# A nanobody against a pyrroloquinoline quinone biosynthesis protein

The surface covered by this nanobody ran across several strands of a bacterial pyrroloquinoline quinone biosynthesis protein, over an adjoining loop and onto a helix. Its nonpolar side chains and accessible backbone were bordered by charged residues.

Target sequence: MKRNSDFMLRDIAGEVVLVPTGQATQQFNGLITLNEVAAFIWKNLDEAGTREQLVKMILDEFEVDQKTAEADVDGFINALKEHDMIVE

Starting nanobody: QVQLVESGGGLVQAGGSLRLSCAASGRTFEDGIMGWFRQAPGKERDIVAAILRSRSGPYYADSVKGRFTISRDNAKNTVYLQMNSLKPEDTAVYYCNAARNLNARDSDPGSWGQGTQVTVSS

A model of the two together, with the target as the first chain:
Amino acid sequence: MKRNSDFMLRDIAGEVVLVPTGQATQQFNGLITLNEVAAFIWKNLDEAGTREQLVKMILDEFEVDQKTAEADVDGFINALKEHDMIVE
Amino acid sequence: QVQLVESGGGLVQAGGSLRLSCAASGRTFEDGIMGWFRQAPGKERDIVAAILRSRSGPYYADSVKGRFTISRDNAKNTVYLQMNSLKPEDTAVYYCNAARNLNARDSDPGSWGQGTQVTVSS
């Protein structure tokens, strides 16, 4: 899975913000803020490519257990799919 | 839920100025991420400017840098867009946006205003 390239990441004054561009503006229409874990997943999504690799990367980066890492990855990926922010 | 109402649009000659206002109700926007977008006829809605939680600086699209200034008055729950040196290509409906959160467990929906028309004649 890969990020939809119509969502541009911006570091705006220390905030990680996704800006919809092109055709993406139709469904989301606005600024999207990401918390620390969501921003980490988004930034590493193309490199990881899979749910399992994202979970591994979360466990390596954050002080969380396996169950929490899986829930965070699954929840965020589902939100991204719901808003057409990733391509399979 | 938050409601956003834009005002201050209108017809202006090229080189002129307008100040747009976005009044919020329902909750405070203190340190909230807010932005202005615009949609010209036949075009997609594009970002114009955003104001953030910190004072390190707002964001501007390249096409408006140096001409537009975004600001906020937290006491009035209002975000402003000062538009100077207006050009015909700035003609659009301008929309105020309150950013949404998107994360694993807690999503906060964003909000949009109804839009205010800015028309810049040559």

All structures and binding effects here were computed predictions, not measurements. Numbering is sequential along each chain, with no antibody scheme. Mutations always refer to the binder, and each mutant was compared with the working design, the best up to that point.

## A99G/A104I

In CDR3, A99 rested on target L31, and A104 on the target helix at D72, G75 and F76. The pair made for an unchanged binder in the prediction and was not kept. G99 only grazed L31, while I104 retained D72 and F76. Elsewhere, gains at target V17, V19 and T25 may have offset losses that included a salt bridge to E15.

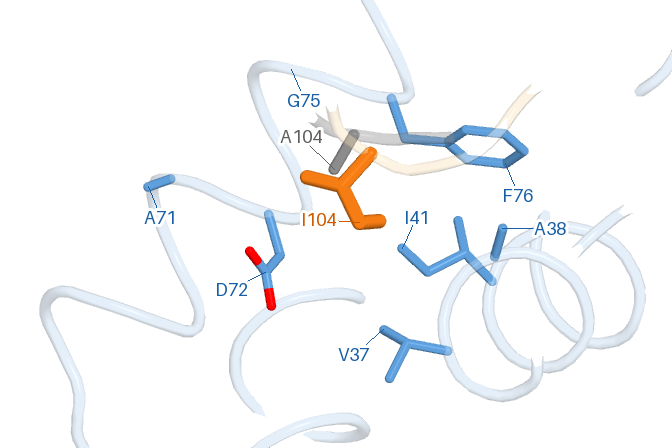
A104I beside target D72, G75 and F76, with the old side chain gray, the new one orange and target residues blue. The close-ups each come from a single predicted structure, whose polar contacts are dashed; the discussion ignores those that don't recur across predictions.

## I33Y/A104V

I33 in CDR1 touched target E15 and T33, while A104 faced the helix. This mutant was predicted to be less able to bind. Y33 added a hydrogen bond to target E15 and contact with V17, and V104 reached V37 and A38 but left G75. The added contacts did not explain the decline.

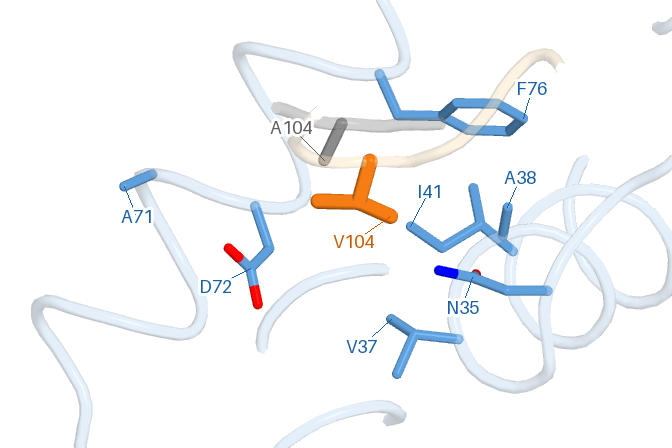
A104V near target V37, A38, D72 and F76.

## R100P

R100 in CDR3 paired its backbone with target L31 and T33, lay against I32 and hydrogen-bonded to H83. Taken on its own, R100P appeared to disfavor predicted binding severely, and no reliable complex emerged. Proline lacks an amide hydrogen and restricts the chain, so it probably broke the backbone pairing.

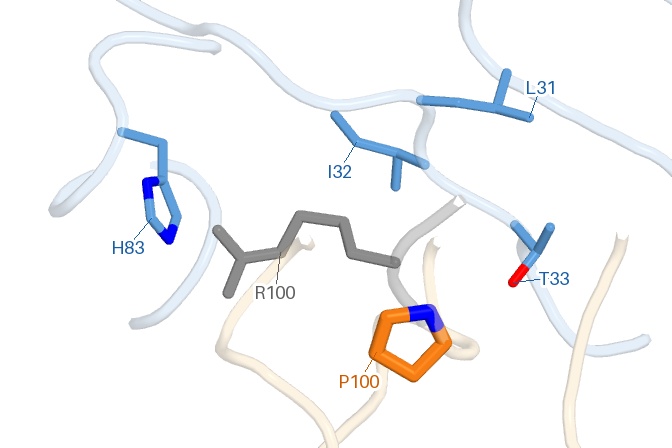
R100P with target L31, I32, T33 and H83.

## I33F/R53K

I33 and the CDR2 residue R53 both touched target E15, the arginine through a salt bridge. What these mutations produced was much weaker predicted binding, with no dependable placement. The rigid ring may have crowded the strands, or lysine may have replaced arginine poorly despite sharing its charge.

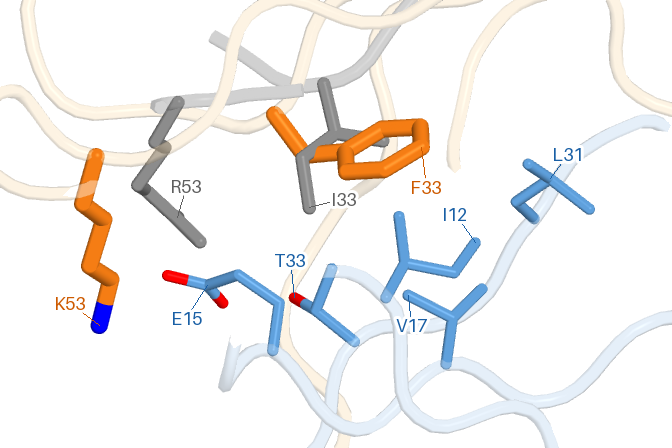
I33F/R53K near target I12, E15, V17 and T33.

## A104Q

The methyl group of A104 sat against target D72, G75 and F76. The glutamine mutant was predicted to bind far worse, and its position on the target was uncertain. Since isoleucine had been tolerated alongside A99G, size alone seemed an unlikely cause. A long polar side chain may have been costly to bury against this helix.

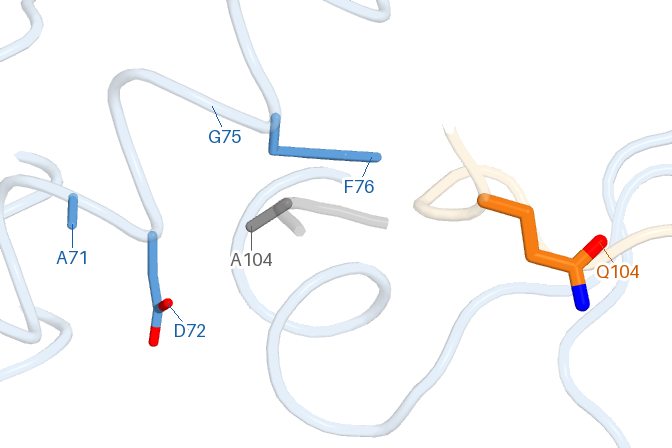
A104Q, laid onto the earlier design's pose, beside target D72, G75 and F76.

## R53G/L102F

R53 formed the bridge to target E15, and L102 in CDR3 nestled among target I32, F76, A79 and M85. The pair made for a worse predicted binder, without a trustworthy pose. Glycine removed the charge, and phenylalanine may have fitted the hydrophobic pocket poorly. Either could have been responsible.

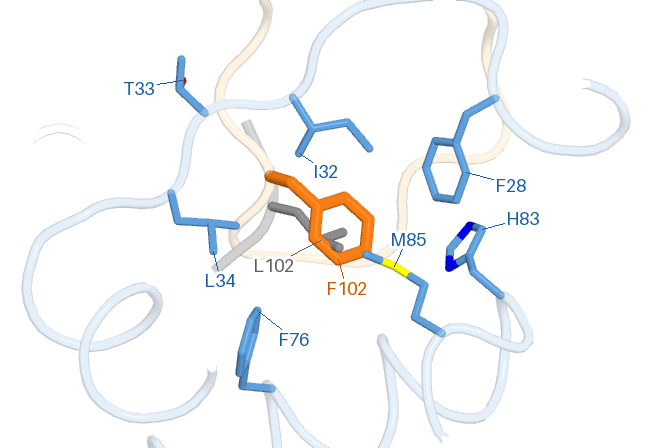
L102F among target F28, I32, F76 and M85.

## A99V/N103D

A99 touched target L31, and N103 in CDR3 touched target N35. The mutant was expected to be far less able to bind and could not be placed reliably. A branched side chain may have crowded the paired backbones, or the new negative charge may have been unwelcome near the target's acidic D72.

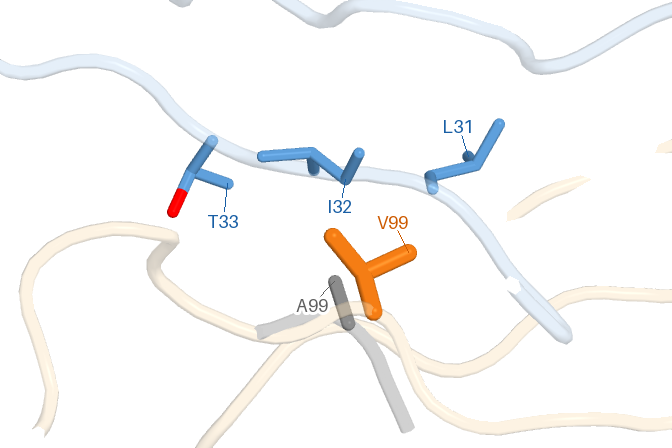
A99V beside target L31, I32 and T33.

## A99G/D108Y

A99 lay against target L31, whereas D108 in CDR3 had no steady partner. Together the mutations appeared to favor binding in the model, and the mutant became the working design.

G99 only skimmed target L31, and Y108 only skimmed T33. Binder I33 gained target V17 and framework R45 gained T25, while the E15 salt bridge and the hydrogen bond to Q26 disappeared. Much the same shift had accompanied A99G/A104I without benefit, so removing the aspartate or adding the ring may have mattered, though neither mutation was tested alone.

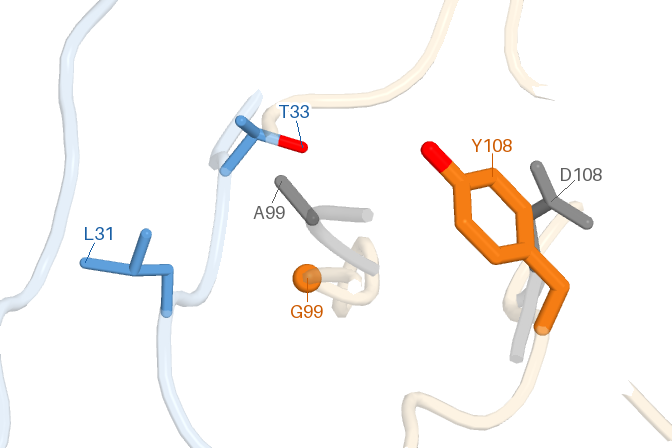
A99G/D108Y with target L31 and T33.

## R100G

In the starting complex, R100 had combined backbone pairing at target L31 and T33 with contacts to I32 and H83. What R100G produced was tighter predicted binding, and it joined A99G/D108Y in the working design.

G100 kept the pairing and gave up the other contacts. Binder I33 now reached target I12, F37 reached T25, and R45 formed a backbone hydrogen bond with G22. The backbone thus seemed to be what counted here, and glycine may have let the nanobody settle more closely.

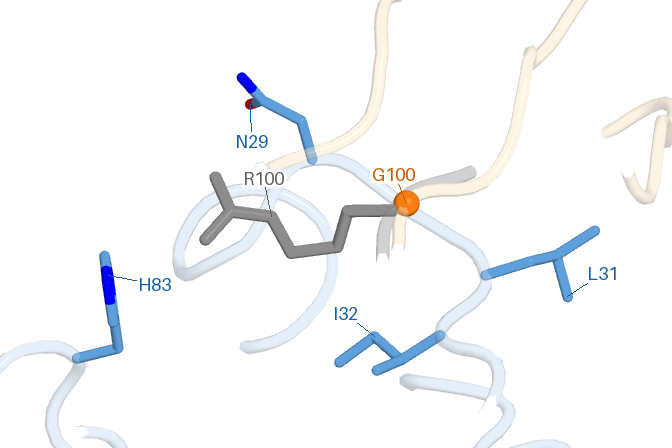
R100G beside target L31, I32 and H83.

## Y108F/S111I

In CDR3, Y108 now brushed target F28, and S111 brushed N29. The mutant was computed to bind about equally well and was set aside. Both replacements stayed just as peripheral, suggesting that neither hydroxyl contributed much.

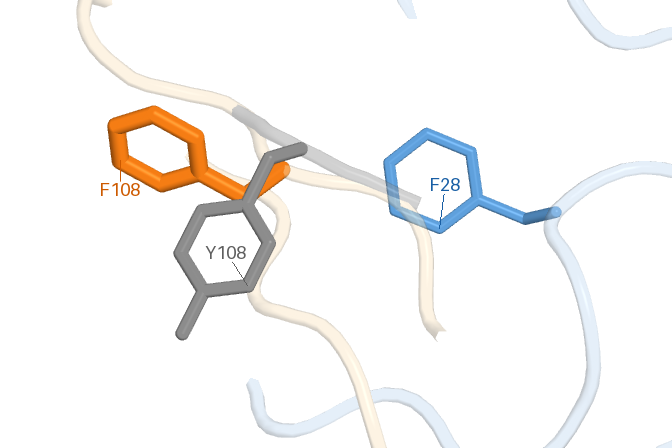
Y108F near target F28.

## I33V

I33 by now touched target I12, V17 and L31. Shortening it made for an essentially unchanged binder in the prediction, and isoleucine stayed. V33 retained only L31, so the reach to I12 and V17 seemed dispensable.

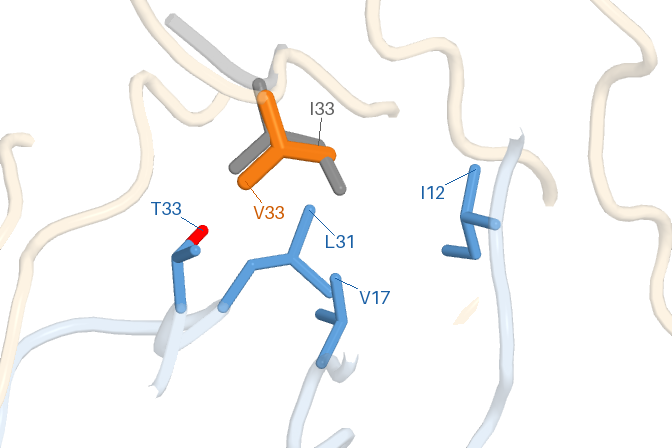
I33V facing target I12, V17 and L31.

## N97S/G99L

N97 in CDR3 hydrogen-bonded to the backbone of target N29 and L31, while G99 lay lightly against L31. The mutant was predicted to be much less able to bind, and no credible arrangement was found. Serine may have been too short for those bonds, and leucine too bulky for a site that had accepted alanine and glycine.

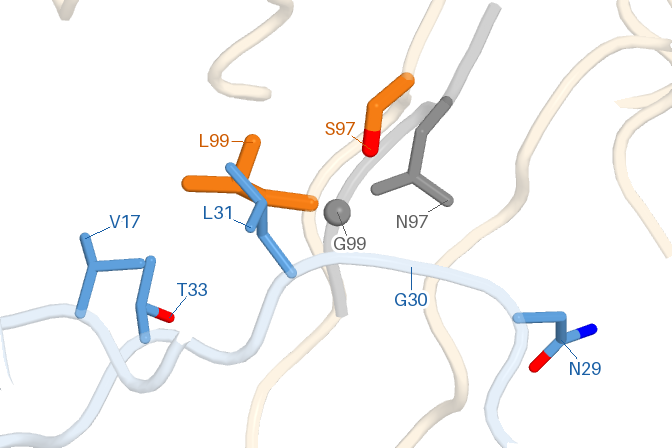
N97S/G99L beside target N29, G30 and L31.

## S56W/G110N

S56 in CDR2 grazed target A13, and G110 in CDR3 bonded through its backbone to target F28 and N29. Together the mutations appeared to disfavor modelled binding strongly. W56 remained marginal, but N110 bonded instead to the backbone of G30 and L31, and the N97–N29 and R45–G22 bonds were lost. This suggested that asparagine had disturbed the fit against the loop, although it was not tested alone.

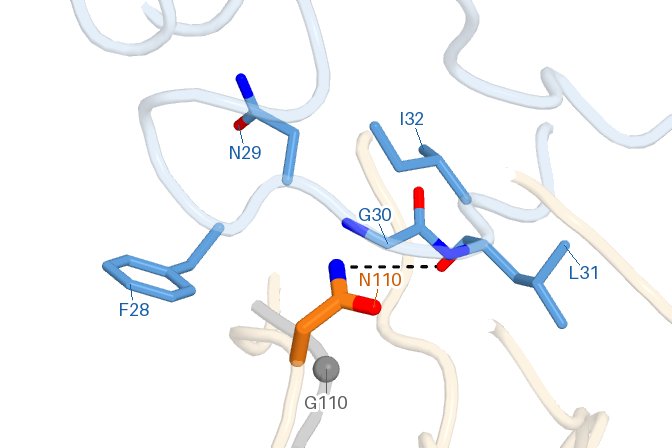
G110N against target F28, N29, G30 and L31.

## G35F/L102D

G35 in CDR1 lay just within reach of target L31, and L102 filled the pocket lined by target F28, I32, F76, A79 and M85. What the pair produced was far weaker predicted binding, with no convincing complex. Burying a carboxylate among nonpolar groups is costly, and a ring replacing glycine could also have clashed.

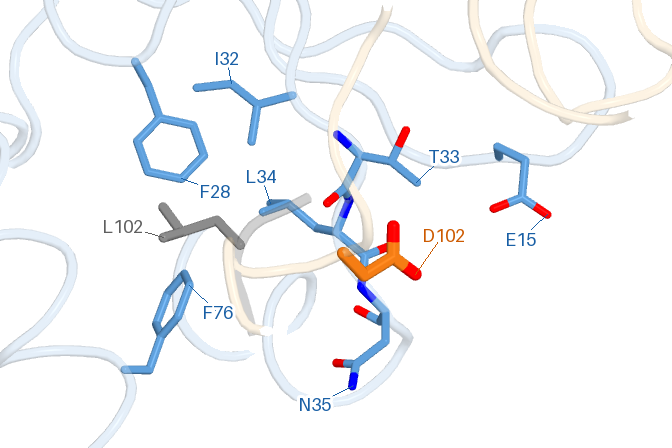
L102D, laid onto the earlier design's pose, among target F28, I32, L34 and F76.

## Y59V/A104P

Y59 in CDR2 rested on target R10 and I12, and A104 on D72 and G75. The mutant was predicted to bind the target less well. V59 lost R10, P104 exchanged G75 for A38 and F76, and binder L102 lost target F28. The missing aromatic surface or a stiffened CDR3 could each have contributed.

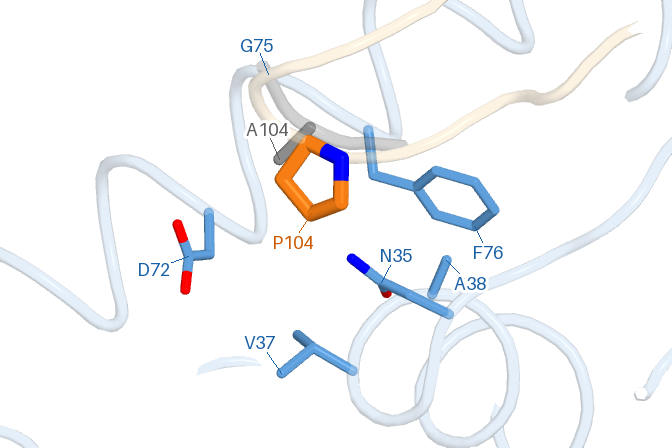
A104P near target A38, D72, G75 and F76.

## A50T/G100A

A50 in CDR2 lightly touched target I12 and L31, while G100 paired with the backbone of L31 and T33. These small additions made for a much worse predicted binder. T50 pressed against L31 and A100 kept the pairing, but the contacts with I12, T25 and G22 that had arrived with R100G vanished. Either added group may have prevented the closer fit.

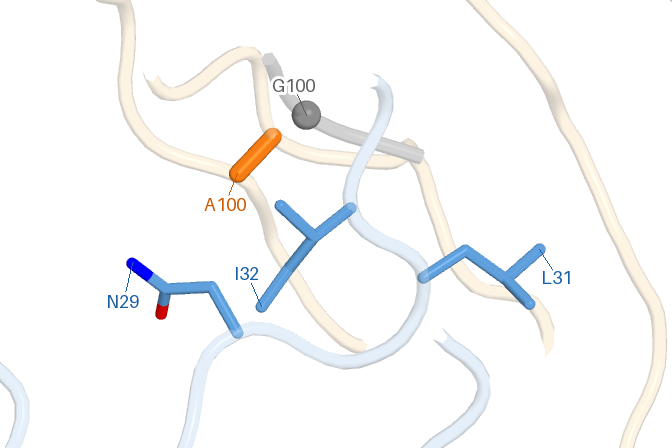
G100A beside target N29, L31 and I32.

## N103Y/Y108W

N103 hydrogen-bonded to both the backbone and side chain of target N35, and Y108 skimmed target F28. This mutant was expected to be less able to bind. Y103 lay against L34 and N35 without those bonds, and W108 found no steady partner. Nonpolar contact may have been a poor substitute for the asparagine's hydrogen bonds.

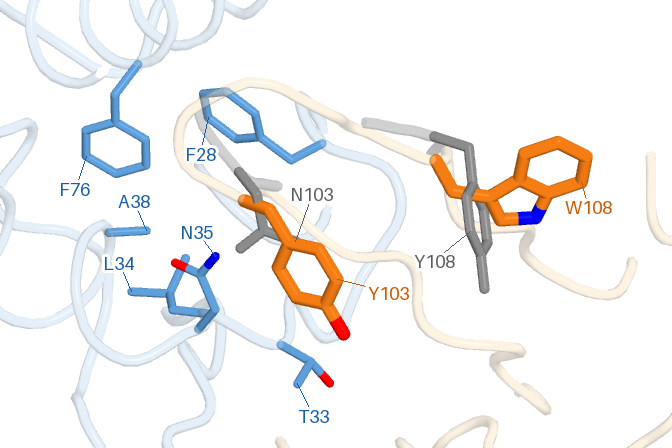
N103Y/Y108W near target F28, L34 and N35.

## The final design and what the target favors

The best design carried A99G/R100G/D108Y and was predicted to bind far better than the starting nanobody, with a confidently modelled interface.

Final nanobody: QVQLVESGGGLVQAGGSLRLSCAASGRTFEDGIMGWFRQAPGKERDIVAAILRSRSGPYYADSVKGRFTISRDNAKNTVYLQMNSLKPEDTAVYYCNAGGNLNARDSYPGSWGQGTQVTVSS

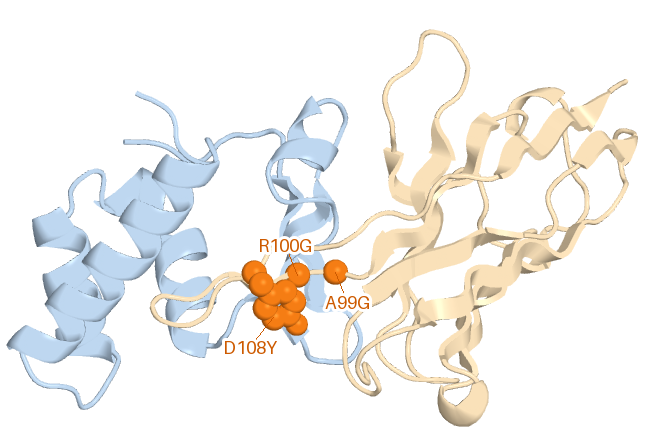
The final complex, with the target pale blue, the binder pale orange and side chains that differ from the start as orange spheres.

The predictions favored a CDR3 whose backbone lay close along target L31 to T33, with glycine at binder position 100 and a very small residue at 99. The best design held L102 in the hydrophobic pocket around target I32, F76 and M85, N103 bonded to N35, a compact nonpolar A104 against the helix, and R105 paired with D72. N97 and G110 bonded to the backbone of the target's F28–L31 loop. Around this core, binder F37, I47 and W112 supplied nonpolar framework contacts, and Y59 covered target R10 and I12.

Position 33 accepted isoleucine or valine, and 108 tyrosine or phenylalanine. The clearest things to avoid were proline at 100 and glutamine at 104. Evidence from paired mutations also argued, less firmly, against rings at 33, bulk at 35, 50, 99 or 110, and replacing L102 or the asparagines at 97 and 103. Overall, the predictions favored close backbone pairing and a well-fitted leucine over larger side chains.